Sequence changes in a minibinder against a SUKH-4 immunity protein

The target is the SUKH-4 immunity protein of a toxin-antitoxin system from Micromonosporaceae.

Target sequence: MNVSNEAALGVVLDTTTVPAEVTVDGERLSVIGYVWEPTTELVGLDSAGAVWSYSPDRGSRAPMNSSVAALRRFLDSFGEFFATTDDPPPATYTAEQMAEKLAAFRRGEIKPAAGKREDRKARIKQLKETLREIDEPAAEAGWWSLILEQVDDGIL

Starting binder: QSRYEGYNKEYRENLLILRKYKKEIFDKMGDYASEDDKKDFLRDPFDSMQFVDDPEEFLKEVAKA

Predicted complex (target, then binder):
Amino acid sequence: MNVSNEAALGVVLDTTTVPAEVTVDGERLSVIGYVWEPTTELVGLDSAGAVWSYSPDRGSRAPMNSSVAALRRFLDSFGEFFATTDDPPPATYTAEQMAEKLAAFRRGEIKPAAGKREDRKARIKQLKETLREIDEPAAEAGWWSLILEQVDDGIL
Amino acid sequence: QSRYEGYNKEYRENLLILRKYKKEIFDKMGDYASEDDKKDFLRDPFDSMQFVDDPEEFLKEVAKA
């Protein structure tokens, strides 16, 4: 179990609370875990050993990794990235406060806090290089692309 | 307190909603904001979305500014 990835990604590789398998588009997936909750999104293996995310509500799946070993290496790499992130805790704003911030930006009256932007960019570059070495198709497309967009956007 | 403690099971859906309004928000930031400034800004609305009843309505109000 990878606790750091559970906090940021919600990925749990644990079979005690999930069905043994599901069928998607006539193909069987052997379930090995879930994302956030077992009813939200399942992680499963096809007959070739490739890893898929399955959404029961949508009845659809997305490719995750070429193998479980690659998936675990991705989780380890993201876990290290999250553990070394030194960001302030989140702050919340009302829609009115956000609108005022946007207006101030447009008028040139404020700038976003740059913080450790260049250090973060270097850490993201290294993360992406590591992921490509592990499983290039997964690093370039599929389920992880949304996660990597978030990392690029500073959300993760 | 970890930055990631505010993230929850709706996280992925809120990301997809944010992506839907991202271009409109970036357009409203104008010429003063660099690409990096626009990306750095996204964290604020995303963190707030986790705590509102209707995240899409929240972003509509933000994007109307």

All structures and changes in binding described here are computational predictions, not measurements.

1. Q: What does L to H at position 42, in the binder's second helix, do? A: It is predicted to be severely damaging. L42 packs against target D153, and with histidine the binder has no reliably modelled pose. The site probably needs leucine's nonpolar bulk, despite the acidic neighbour. The starting binder remains the working design.

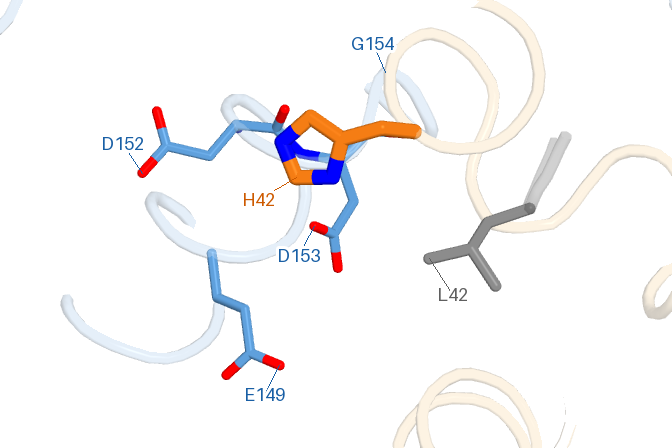
L to H at position 42, overlaid on the earlier pose near target E149, D152 and D153, with the old side chain gray, the new one orange and target residues blue. The close-ups each come from a single predicted structure, whose polar contacts are dashed; the description keeps to bonds found in a majority of the models.

2. Q: How does I to Q at position 25, in the first helix, fare? A: The mutant is a far poorer predicted binder and is set aside. I25 only grazes target L102, yet the mutant cannot be placed with confidence. So slight a contact does not explain this; perhaps isoleucine supports the binder's own fold.

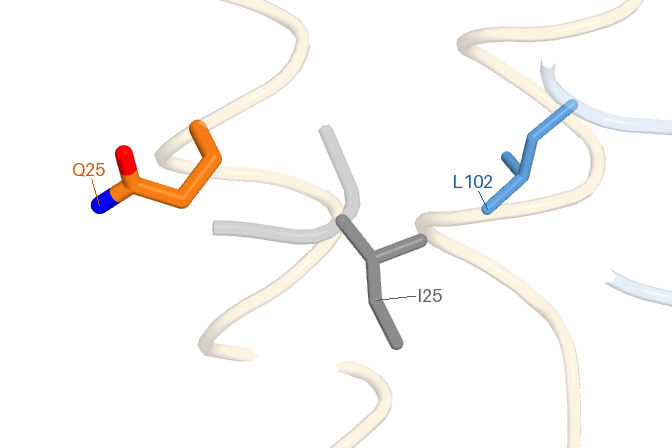
I to Q at position 25, overlaid on the earlier pose beside target L102.

3. Q: What follows from D to N at position 37, in the second helix? A: Binding is predicted to weaken greatly, so D37 stays. The aspartate packs against target P112 and forms a salt bridge with target R117, whereas the mutant's placement is uncertain. Asparagine is similar in size but neutral, which suggests that the charge matters.

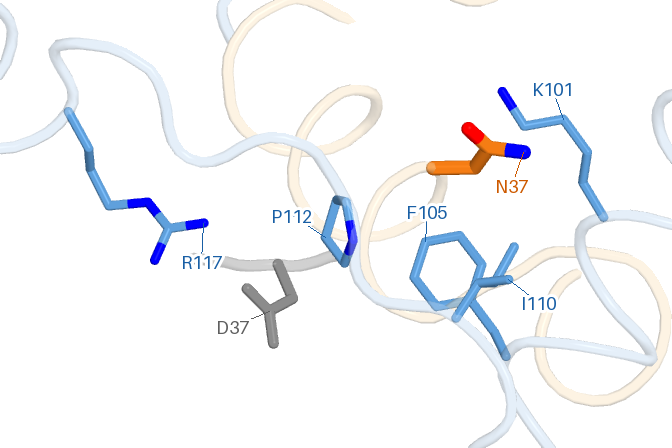
D to N at position 37, overlaid on the earlier pose near target P112 and R117.

4. Q: What about A to L at position 63, in the third helix? A: It is predicted to be advantageous and joins the working design. Alanine has no steady target contact, while leucine just reaches target L102. Elsewhere, binder M29 gains a backbone hydrogen bond with target R106, and binder L15 and K22 gain packing on target L156 and D153, respectively, though binder R3 and Y4 lose some contacts. Leucine's own contact is so light that the benefit may be indirect.

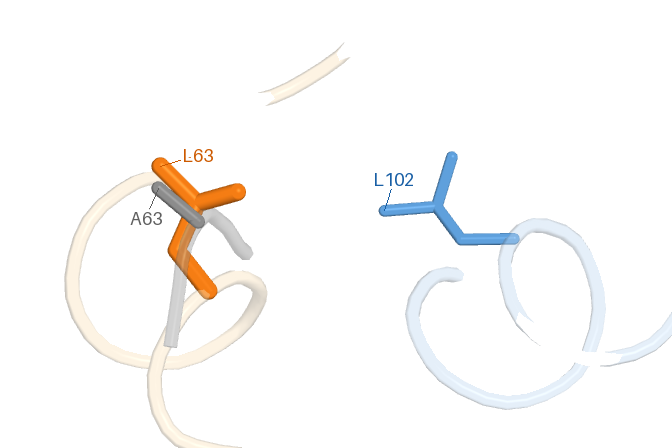
A to L at position 63, beside target L102.

5. Q: How does D to W at position 37 affect the complex? A: It is predicted to destabilize the complex severely and is dropped. Where aspartate meets target P112 and R117, tryptophan yields no dependable pose. A small and a large neutral replacement both fare badly, pointing to the lost charge pair as a shared cause.

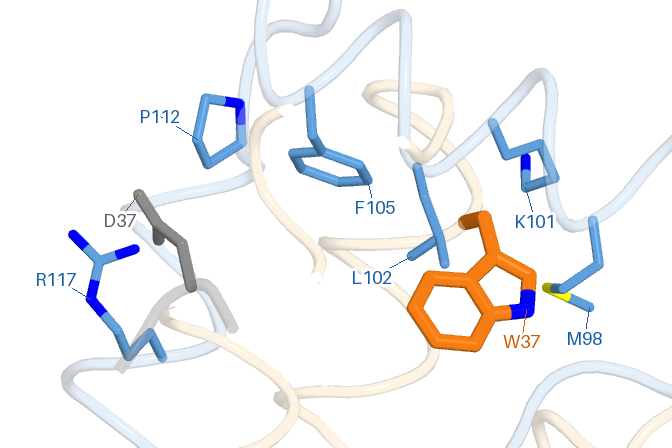
D to W at position 37, overlaid on the earlier pose near target F105, P112 and R117.

6. Q: What does Y to K at position 32, in a binder loop, do? A: It is predicted to be tolerated, with no clear gain, so Y32 stays. Tyrosine lies against target R106, R107 and G108, and lysine keeps only the G108 contact. The ring's extra packing appears dispensable.

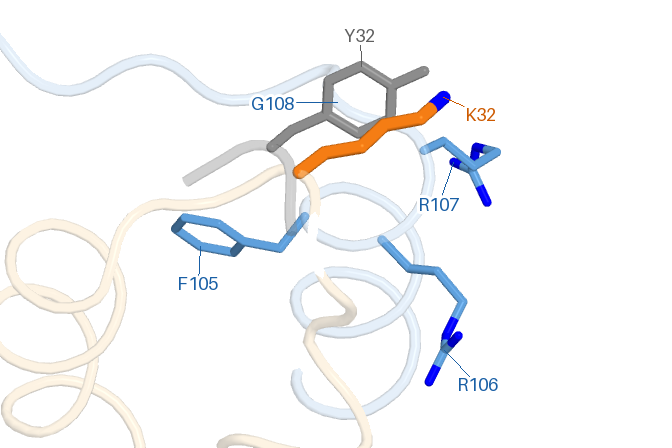
Y to K at position 32, near target R106, R107 and G108.

7. Q: How does K to R at position 22, in the first helix, fare? A: It is expected to reduce affinity sharply and is not kept. Lysine forms salt bridges with target E149 and D153, but no trustworthy arrangement emerges with arginine. Positive charge alone seems insufficient; the broader guanidinium group may fit poorly between these acids.

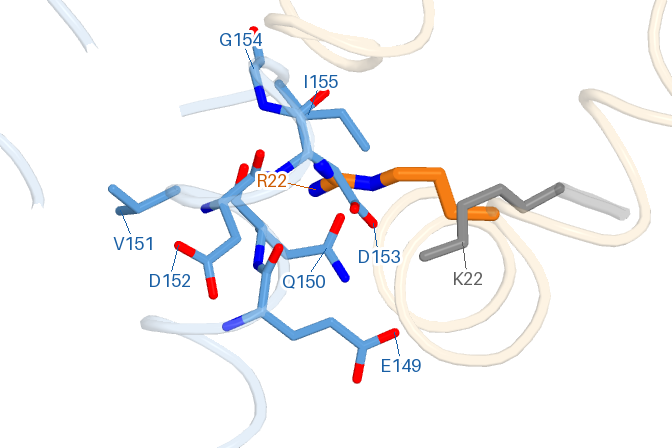
K to R at position 22, overlaid on the earlier pose near target E149 and D153.

8. Q: What comes of R to H at position 12, in the first helix? A: This mutation is predicted to strengthen binding and is carried forward. Arginine only brushes target W36, E41, W143 and L146, whereas histidine packs against W36. A compact ring plausibly suits that aromatic surface better than a long, charged chain. Binder R3 also regains its packing on target D87, while binder E61 loses contact with target A95.

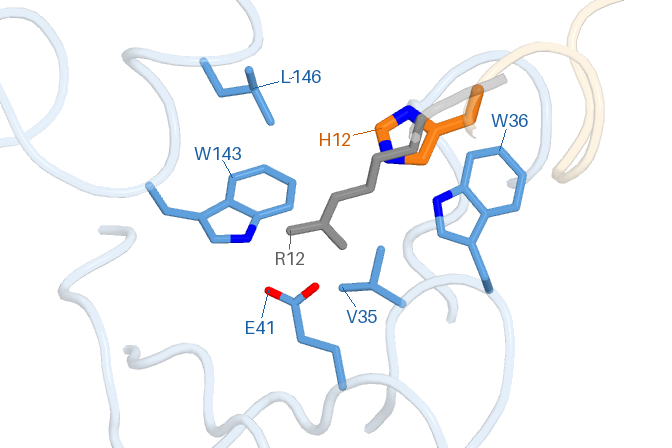
R to H at position 12, near target W36, E41, W143 and L146.

9. Q: What about M to D at position 29, in the first helix? A: The mutant is a much poorer predicted binder, so M29 stays. Methionine rests on target L102 and F105, and aspartate leaves the pose unresolved. Burying a charge against this hydrophobic patch is probably costly.

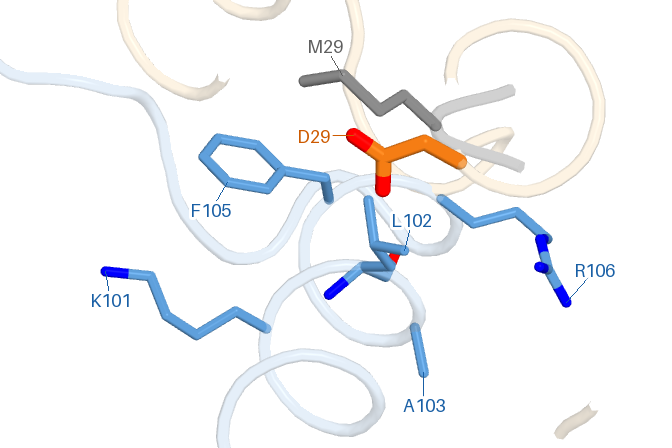
M to D at position 29, overlaid on the earlier pose near target L102 and F105.

10. Q: What does L to A at position 42 do? A: It is predicted to be highly damaging and is discarded. In the working design, leucine touches target D153 and I155; alanine reaches only I155. Binder L15 also loses its packing on target I155, as does binder R19 on target E149. Together with the histidine mutant, this suggests that position 42 needs both size and nonpolar character.

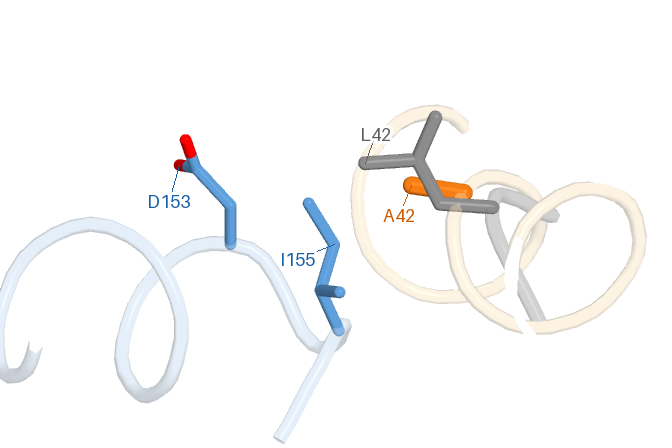
L to A at position 42, beside target D153 and I155.

11. Q: How does F to I at position 46, in the second helix, fare? A: It is expected to enhance affinity and enters the working design. Both side chains pack against target I155. Binder L18 loses its contact with that residue, and binder D36 comes near the like-charged target E118, so the contacts do not explain the gain. The smaller, branched side chain may simply fit more comfortably.

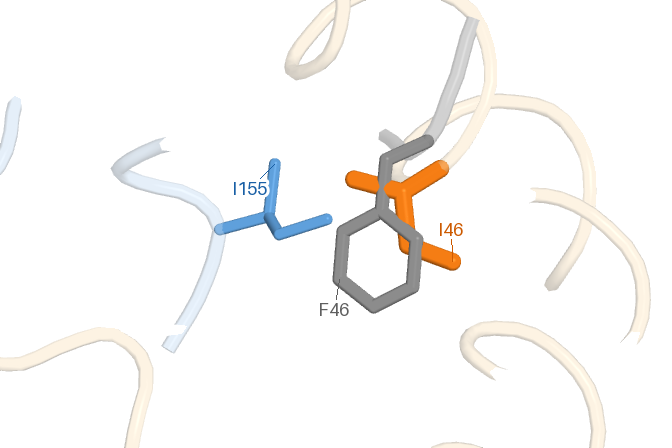
F to I at position 46, beside target I155.

12. Q: What follows from Q to M at position 1, the binder's N terminus? A: Predicted binding is essentially unchanged, and Q1 stays. Either residue hydrogen-bonds to target D86 and D87 through its own backbone, which is probably why the side chain matters little.

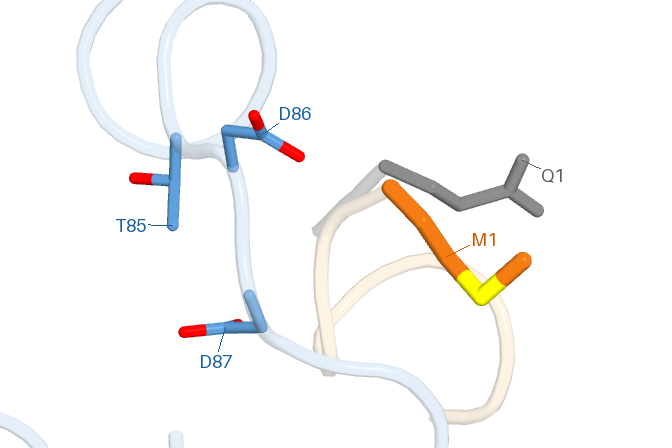
Q to M at position 1, near target T85, D86 and D87.

13. Q: What comes of M to L at position 29? A: It is predicted to be tolerated but no better, so it is not adopted. Leucine keeps the packing on target L102 and F105 and loses the backbone hydrogen bond with target R106. Binder K28 gains contact with target L102, and binder A33 and D37 with target F105, perhaps compensating. Set against the aspartate mutant, this suggests that hydrophobicity is the main requirement here.

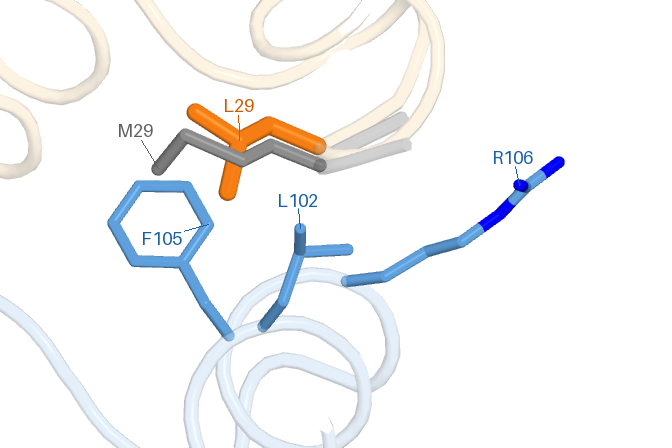
M to L at position 29, near target L102, F105 and R106.

14. Q: How does K to H at position 22 affect the complex? A: It is predicted to destabilize the complex greatly, and K22 stays. The salt bridges to target E149 and D153 vanish, leaving histidine in glancing contact with D153. Histidine is shorter and mostly neutral; given the arginine result too, the site seems to require lysine's combination of charge, reach and slenderness.

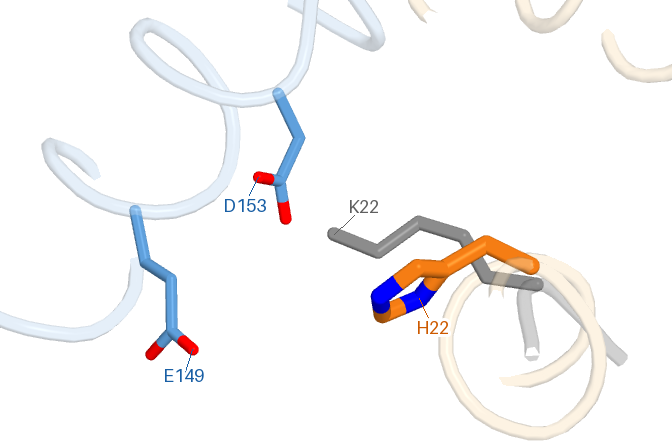
K to H at position 22, near target E149 and D153.

15. Q: What about L to M at position 15, in the first helix? A: The mutant is a comparable predicted binder, so the working design keeps L15. Both residues sit against target Q150 and I155, suggesting that either hydrophobic chain fills the space. Binder Y11 and L42 gain packing on target I155, while binder Y4 loses contacts with target A7 and A8.

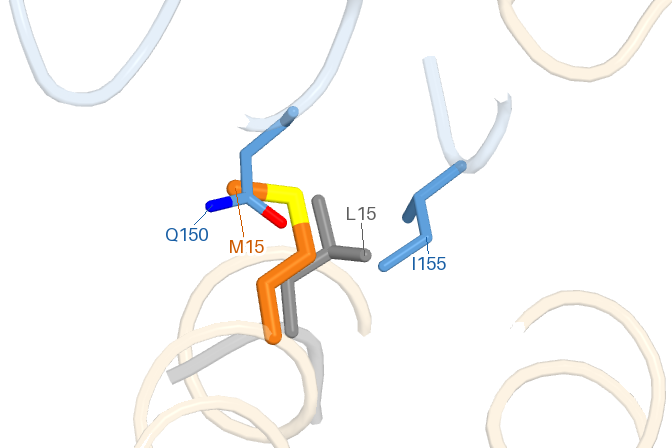
L to M at position 15, beside target Q150 and I155.

16. Q: What does D to L at position 44, in the second helix, do? A: It is predicted to weaken binding and is left out. Aspartate packs against target Y93 and M98 and forms a salt bridge with target K101; leucine retains only the M98 contact. Added hydrophobicity apparently cannot replace the lost charge pair and packing.

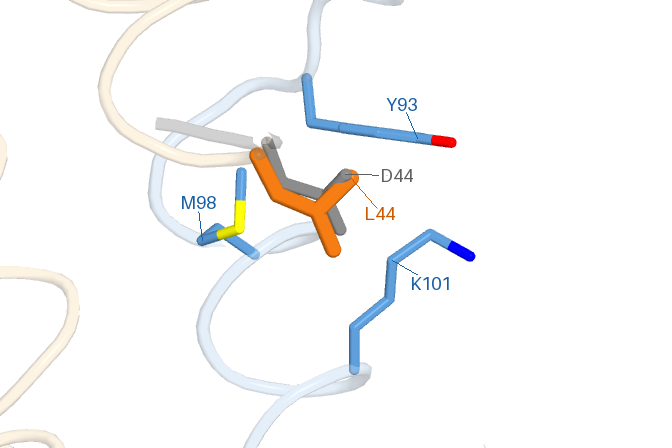
D to L at position 44, near target Y93, M98 and K101.

The best design of the series combines R to H at position 12, F to I at position 46 and A to L at position 63. It is a far better predicted binder than the start, with a confidently modelled interface.

Final binder: QSRYEGYNKEYHENLLILRKYKKEIFDKMGDYASEDDKKDFLRDPIDSMQFVDDPEEFLKEVLKA

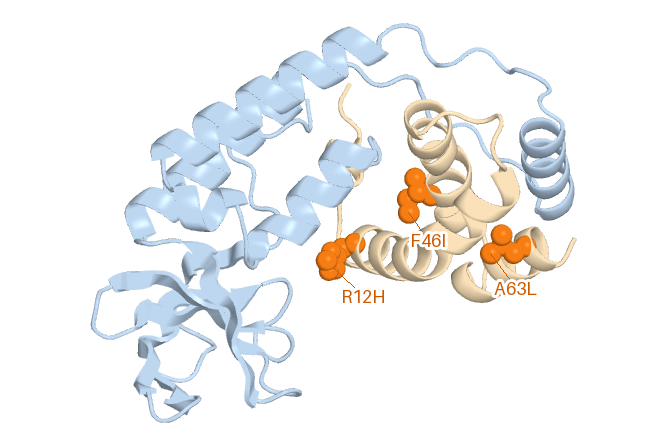
The whole final complex, with the target pale blue, the binder pale orange and side chains that differ from the start as orange spheres.

The predictions favor a binder that pairs charges precisely: lysine at position 22 for target E149 and D153, aspartate at 37 for target R117, and aspartate at 44 for target K101. They also favor nonpolar packing, with methionine or leucine at 29 against target L102 and F105, leucine at 42 beside target D153, and isoleucine at 46 and leucine or methionine at 15 against target I155. Histidine at 12 suits target W36, while isoleucine at 25 and leucine at 63 are preferred despite little direct contact. Binder positions 1 and 32 accept the replacements tried.

The changes to avoid, by these predictions, are removing the acid at 37 or 44, putting polar or charged residues at 25, 29 or 42, shrinking 42 to alanine, and replacing lysine at 22, even with arginine.